# A nanobody against the flippase Atl1

The target is the alkylated DNA nucleotide flippase Atl1 from Frigoribacterium sp. CG_9.8.

Target sequence: MLAVVEAIPPGRVVTYGDVAAAVGSHAARAVGQTLAHYGSELPWWRVIRASGHPAVDHESQALEQFRAESTPLIRSASGVFRVDLPAARWFP

Starting nanobody, numbered sequentially along the chain as shown: QVQLQESGGGLVQPGGSLRLSCAASGSISSAYETGWYRQPPGKQREWVATINRRGTLYYADSVKGRFAISRDNAKNTVYLQMNDLKPEDTAVYYCNALIRGRNSWGQGTQVTVSS

Backbone model:
């Protein structure tokens, strides 16, 4: 799991499900728990929910990283952002 | 928190070369990623190149084959060799280190490619 997350390039993302599939697991929640444990050592913002949203309670931190990396984003009319998943999705 | 200082920028003719250096005030061996970004005149900062803690190299498409990133952990220094420079490479170049989810940035060094 750690090697898959470390390989995600700047400006690209995967979903929790993508990570789970890459390591032969069906449990996207187990991916989230592992990222919470190792998150300070990994580019955790590059792993997002299928909706395009980053980890809950970390949206502003993720946004800072997405802007630094020029990650494609979608803004709603209300100004709320999410990752443009078709444009940013990376396949391991 | 690591302090970063870029050097090696300057004025160069198209087709020329420059080597940028980024000296860190402390160990960068713990950095998840180190790399280079640039801000062209009137444009947003954009990613250029990254070397991760495992030594894997990543490049933006616009610089592949022309730029080479390297790292010397003993000297706490990251380099960007820039070859075959073009006017569109004109920018302020920033060194970046990503340590425990936090970005450290240098002050920037100007690279100008003009005849």
């Amino acid at each position: 799991m750690l090697a898959v997350v470390e390989a995600i390039p700047p400006g690209r993302v995967v979903t929790y499900g993508d990570v789970a599939a890459a390591v032969g697991s069906h449990a996207a929640r187990a991916v989230g728990q592992t990222l919470a444990h190792y998150g300070s050592e990994l580019p955790w913002w590059r792993v997002i929910r299928a909706s395009g949203h980053p980890a809950v309670d970390h949206e502003s931190q993720a946004l800072e990283q997405f802007r630094a990396e020029s990650t494609p984003l979608i803004r709603s009319a209300s100004g709320v952002f999410r990752v443009d998943l078709p444009a940013a999705r990376w396949f391991p | 928190q690591v302090q970063l200082q870029e050097s090696g920028g300057g004025l160069v003719q198209p087709g020329g070369s420059l080597r940028l250096s980024c000296a860190a005030s402390g160990s960068i061996s713990s950095a998840y990623e180190t790399g280079w970004y640039r801000q062209p005149p009137g444009k947003q900062r954009e990613w250029v190149a990254t070397i991760n803690r495992r030594g894997t190299l990543y490049y933006a498409d616009s610089v592949k084959g022309r730029f080479a990133i390297s790292r010397d952990n003993a000297k706490n220094t990251v380099y960007l060799q820039m070859n075959d420079l073009k006017p569109e490479d004109t920018a302020v170049y920033y060194c970046n280190a990503l340590i425990r989810g936090r970005n450290s940035w240098g002050q920037g060094t100007q690279v100008t490619v003009s005849s």

All structures and binding effects here are computed rather than measured, and may be mistaken.

## Trial 1

The binder receives tryptophan in place of Leu98, a CDR3 residue that rests against the target's Trp45. Modelled in complex with the target, the variant is seemingly a much weaker binder, and the starting design remains the parent sequence. No reliable bound arrangement emerges, possibly because the indole is too large for the space beside the target's own tryptophan.

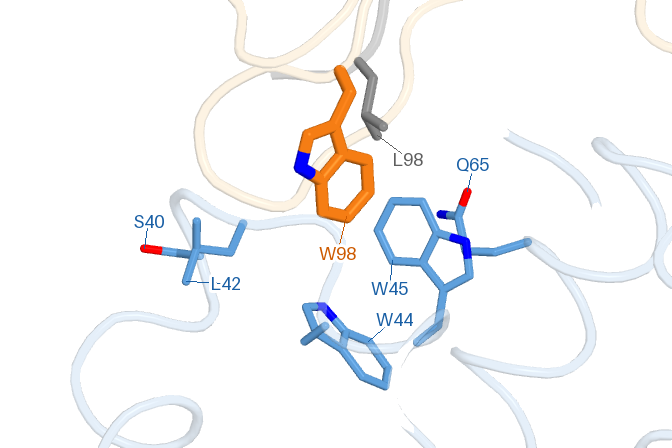
Tryptophan (orange) in place of Leu98 (gray), with target residues in blue, including Trp44, Trp45 and Gln65. In every panel, a dashed line is a polar contact in that particular model; the description keeps to bonds found in a majority of the models.

## Trial 2

The binder takes glutamate in place of Tyr32 in CDR1, tyrosine in place of Arg53 in CDR2 and threonine in place of Arg100 in CDR3. The old residues respectively lie against target Glu41, form a salt bridge with target Glu6 and graze target Ser40.

The variant is predicted to bind far less strongly than the parent sequence and is set aside. Its position on the target is uncertain. A new carboxylate near target Glu41 could be repelled, but the mutations' effects cannot be separated here.

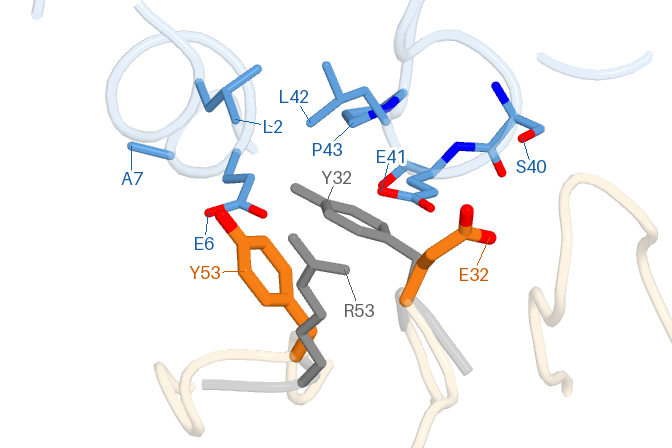
Glutamate in place of Tyr32 and tyrosine in place of Arg53, overlaid on the parent's pose near target Glu6 and Glu41.

## Trial 3

The mutation is glutamine in place of Glu33, a binder CDR1 residue that forms a salt bridge with target Arg46 while lying close to the like charge of target Glu69. It appears to impair predicted binding severely and is not kept. The new contacts are unresolved. Since glutamine preserves the shape but removes the charge, the salt bridge probably outweighs any repulsion.

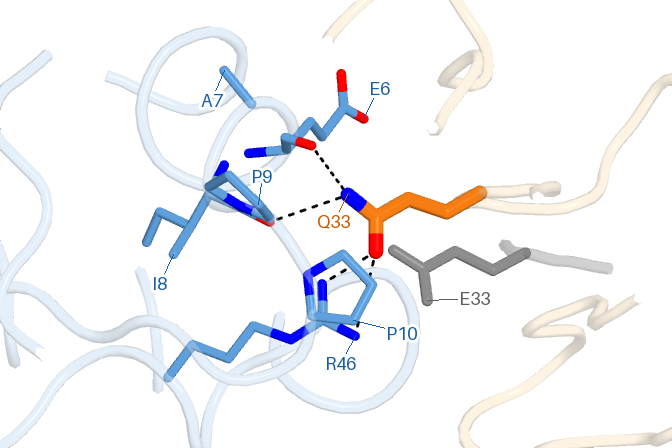
Glutamine in place of Glu33, with target Pro10 and Arg46.

## Trial 4

Serine goes in place of Arg54, which reaches from the binder's CDR2 to form a salt bridge with target Glu6. The variant is dropped, as it is predicted to bind worse. It finds no dependable placement, and a short, neutral side chain presumably cannot replace the ion pair.

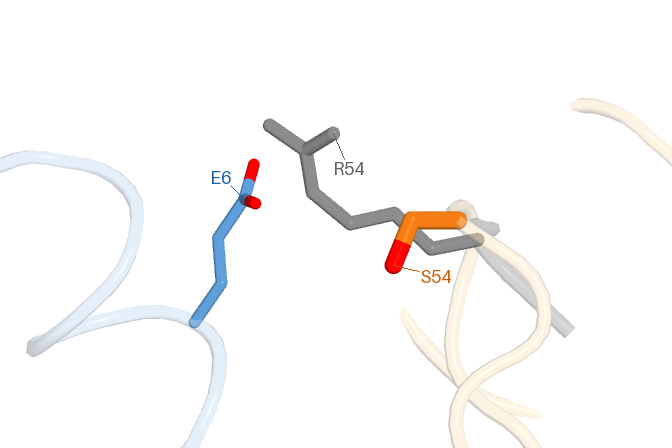
Serine in place of Arg54, with target Glu6.

## Trial 5

The binder takes leucine in place of Thr50, a CDR2 residue that only brushes target Pro10. With this mutation its computed affinity falls, and the parent sequence stands. The complex is too uncertain to show why, though a branched, wholly nonpolar side chain may be poorly suited to the nearby target backbone.

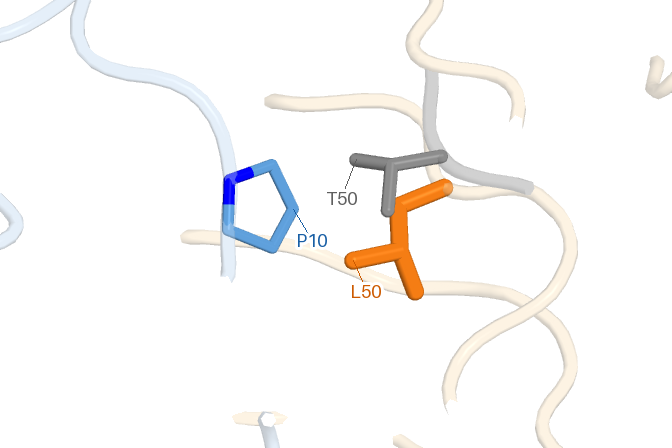
Leucine in place of Thr50, with target Pro10.

## Trial 6

Serine goes in place of Gly101 in the binder's CDR3, where the backbone hydrogen-bonds to target Gln65. Carrying serine, the binder is essentially unchanged in predicted binding, so glycine stays. The hydrogen bond persists, plausibly because it needs no particular side chain. Binder Trp105 also comes to rest on target Ala68, without evident benefit.

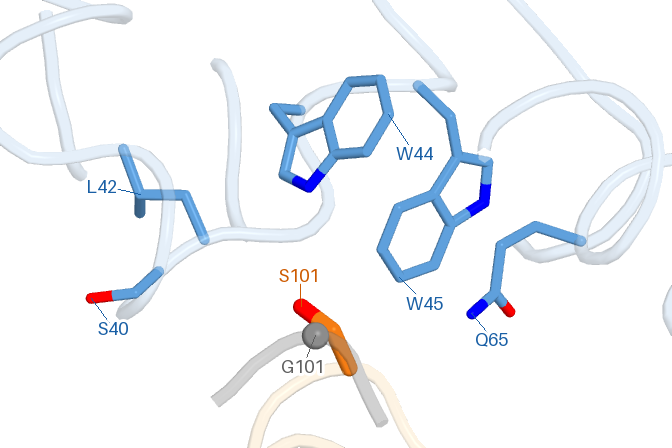
Serine in place of Gly101, with target Trp45 and Gln65.

## Trial 7

This trial combines glutamine in place of Glu33, isoleucine in place of Leu57 in CDR2 and arginine in place of Ile99 in CDR3. Of these binder residues, only Glu33 has a steady partner, target Arg46.

The modelled variant is seemingly a far weaker binder and is discarded. Its contacts cannot be assigned. The mutation at position 33 is damaging enough alone to account for the result, so little is learned about the other two.

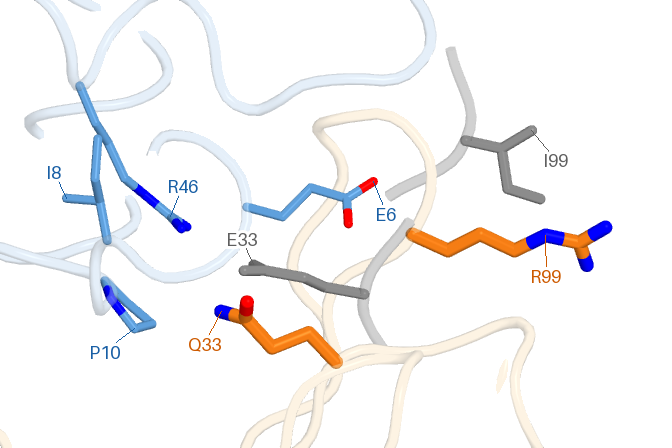
Glutamine in place of Glu33 and arginine in place of Ile99, with target Pro10 and Arg46.

## Trial 8

The mutation is isoleucine in place of Leu98, the binder's CDR3 contact with target Trp45. The variant is predicted to bind about as strongly as the parent sequence, which is retained. Isoleucine lies against the same tryptophan. Together with trial 1, this suggests that the site accepts a medium-sized aliphatic group with either branching pattern.

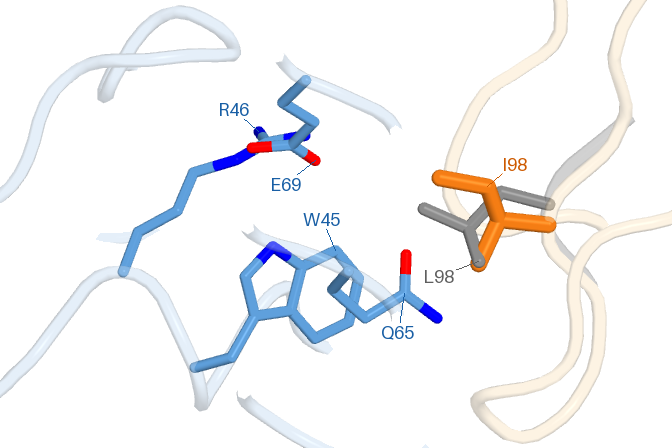
Isoleucine in place of Leu98, with target Trp45, Arg46 and Gln65.

## Trial 9

The binder receives tyrosine in place of Arg53, a CDR2 salt-bridge partner of target Glu6, this time alone. The mutation appears to improve predicted binding, and the variant becomes the parent sequence.

Tyrosine both hydrogen-bonds to target Glu6 and lies against it, so ring packing may more than repay the lost charge. Elsewhere, binder Tyr37 meets target Glu69, while binder Arg45 and Tyr58 hydrogen-bond to the target backbone at Arg67 and Glu6, respectively. The loss in trial 2 therefore probably involves its other mutations.

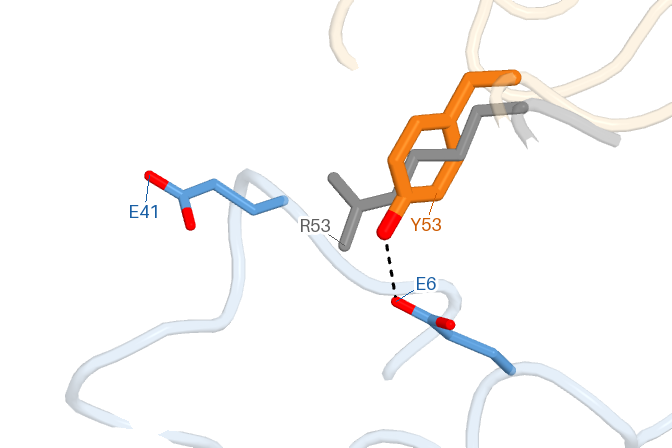
Tyrosine in place of Arg53, with target Glu6 and Glu41.

## Trial 10

Glutamine in place of Glu33 is tested in the new parent sequence, where this binder residue still pairs with target Arg46 near target Glu69. The variant is dropped, with far worse predicted binding. Again no trustworthy complex results, reinforcing the inference that the negative charge matters here.

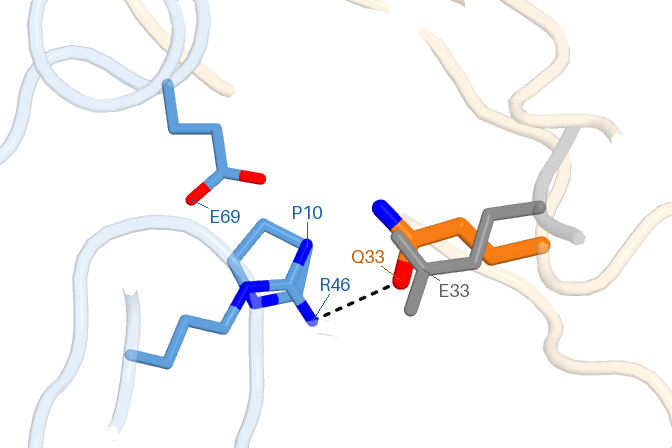
Glutamine in place of Glu33, with target Pro10, Arg46 and Glu69.

## Trial 11

The binder takes tyrosine in place of Arg54, the CDR2 residue still forming a salt bridge with target Glu6. Its computed affinity falls steeply, and arginine stays. The variant has no well-defined binding mode. As neither serine nor tyrosine serves here, position 54 probably needs the positive charge that its neighbour can spare.

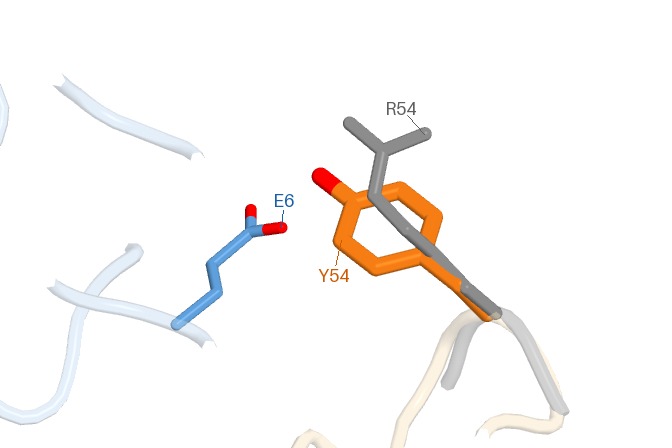
Tyrosine in place of Arg54, overlaid on the parent's pose beside target Glu6.

## Trial 12

The binder receives histidine in place of Tyr32, aspartate in place of Tyr58 and glycine in place of Asn103, one in each CDR. In the parent sequence, Tyr32 now leans on target Pro43. Tyr58 hydrogen-bonds to the backbone of target Glu6 and touches target Ala7, while Asn103 hydrogen-bonds to target Gln65 and touches target Ala68.

Carrying these mutations, the binder is greatly impaired in predicted binding, and none is kept. The new contacts are uncertain. Aspartate near target Glu6 may be repelled, but no single mutation can be blamed.

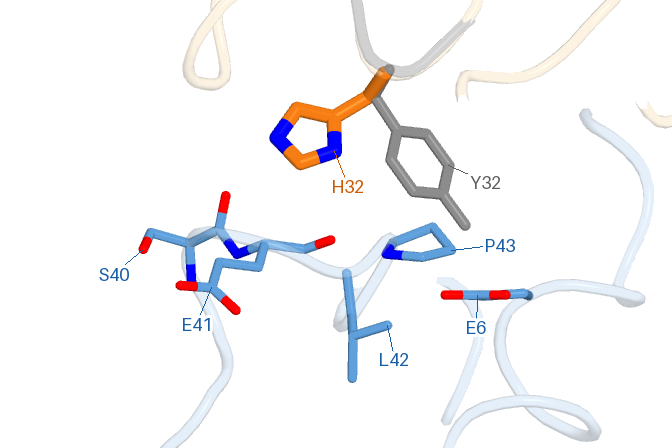
Histidine in place of Tyr32, overlaid on the parent's pose near target Glu41 and Pro43.

## Trial 13

Glycine goes in place of Asn52, a binder CDR2 residue with no lasting target contact. In the model, the variant is seemingly a much weaker binder, and it is set aside. It adopts no clear placement, and direct contacts do not explain the loss. Glycine might loosen the loop that presents binder Tyr53 and Arg54.

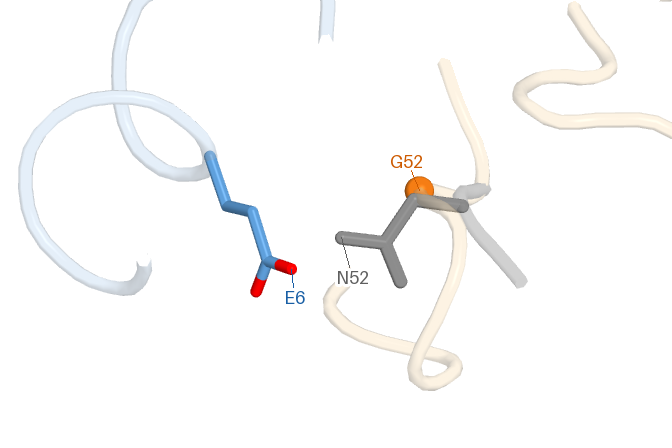
Glycine in place of Asn52, overlaid on the parent's pose near target Glu6.

## Trial 14

The binder takes serine in place of Tyr32 in CDR1, with arginine in place of Thr50 and phenylalanine in place of Tyr58 in CDR2. Beforehand, Tyr32 touches target Pro43, Thr50 skims target Pro10, and Tyr58 rests on target Ala7 while hydrogen-bonding to the backbone of target Glu6.

The variant is predicted to bind far more strongly than the parent sequence and replaces it. Binder Ser32 sits against target Glu41, and Phe58 against target Glu6 and Ala7. Binder Arg50 lies along target Pro10 and hydrogen-bonds to the target backbone at Glu6 and Ile8, despite the like charge of target Arg46 nearby.

Elsewhere, binder Tyr53 gains contact with target Glu41 and Leu42, binder Tyr37 shifts from target Glu69 to Pro10, and binder Arg45 loses its bond to target Arg67. Arginine at position 50 can reach backbone carbonyls and donate hydrogen bonds, as leucine cannot. That is a plausible source of the gain, although the credit belongs to the three mutations together.

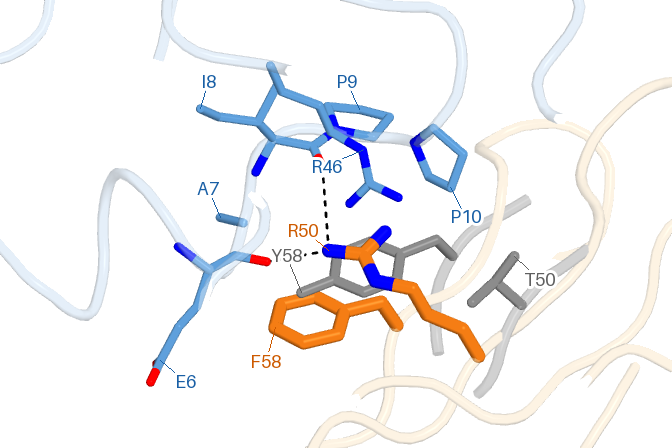
Arginine in place of Thr50 and phenylalanine in place of Tyr58, with target Glu6 through Pro10 and Arg46.

## Trial 15

The mutation is phenylalanine in place of Asn103, the binder CDR3 residue whose side chain hydrogen-bonds to target Gln65. It appears to impair predicted binding greatly and is not carried forward. No convincing complex is found. The ring cannot make the amide's hydrogen bond and may also crowd the target helix.

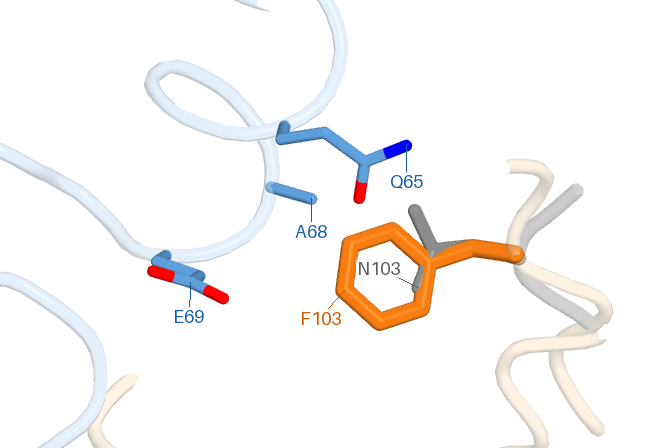
Phenylalanine in place of Asn103, with target Gln65, Ala68 and Glu69.

## Trial 16

Leucine goes in place of Phe58, the binder CDR2 residue lying over target Glu6 and Ala7. The variant is kept, as it is predicted to bind better than the parent sequence.

Leucine settles against target Pro9, and Gln44 in the binder's framework gains a hydrogen bond to target Ser70. Meanwhile, binder Tyr37 parts from target Pro10, binder Tyr53 from target Leu42, and binder Arg50 from the backbone of target Ile8. The smaller hydrophobic group may fit the proline better and let the binder seat more favorably overall.

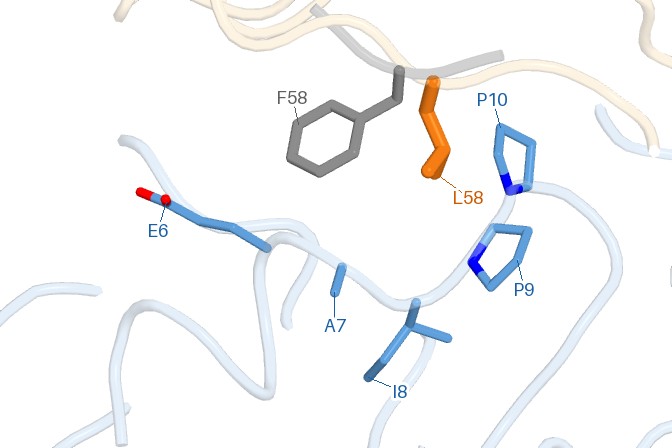
Leucine in place of Phe58, with target Glu6 through Pro10.

## What the target favors

The best design comes from trial 16. It carries Ser32, Arg50, Tyr53 and Leu58, has a confidently modelled interface, and is predicted to bind far better than the starting nanobody.

Final sequence: QVQLQESGGGLVQPGGSLRLSCAASGSISSASETGWYRQPPGKQREWVARINYRGTLLYADSVKGRFAISRDNAKNTVYLQMNDLKPEDTAVYYCNALIRGRNSWGQGTQVTVSS

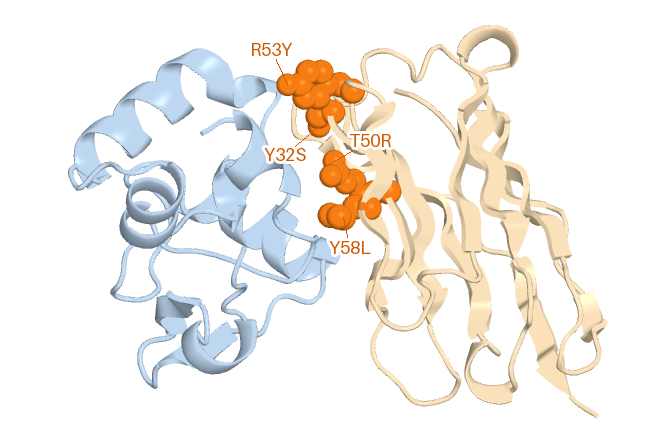
The final complex, with the target pale blue, the binder pale orange and side chains that differ from the start as orange spheres.

The predictions favor a binder that grips the target from Glu6 to Pro10. On the binder, this means a positive charge at position 54, a hydrogen-bonding aromatic at 53, a compact hydrophobic group at 58, and framework Trp47 against the target's prolines. A long hydrogen-bond donor at 50 and serine at 32 accompany these, though their benefit is seen only in combination.

Elsewhere, the predictions favor an acid at binder position 33 facing target Arg46, and leucine or isoleucine at 98 against target Trp45. Target Gln65 is met by the amide of binder Asn103 and the backbone at position 101, where glycine or serine serves.

They argue against neutralizing binder Glu33 or Arg54, placing large aromatic rings at 98 or 103, putting leucine at 50, or replacing Asn52 with glycine, even though that residue has no steady contact with the target.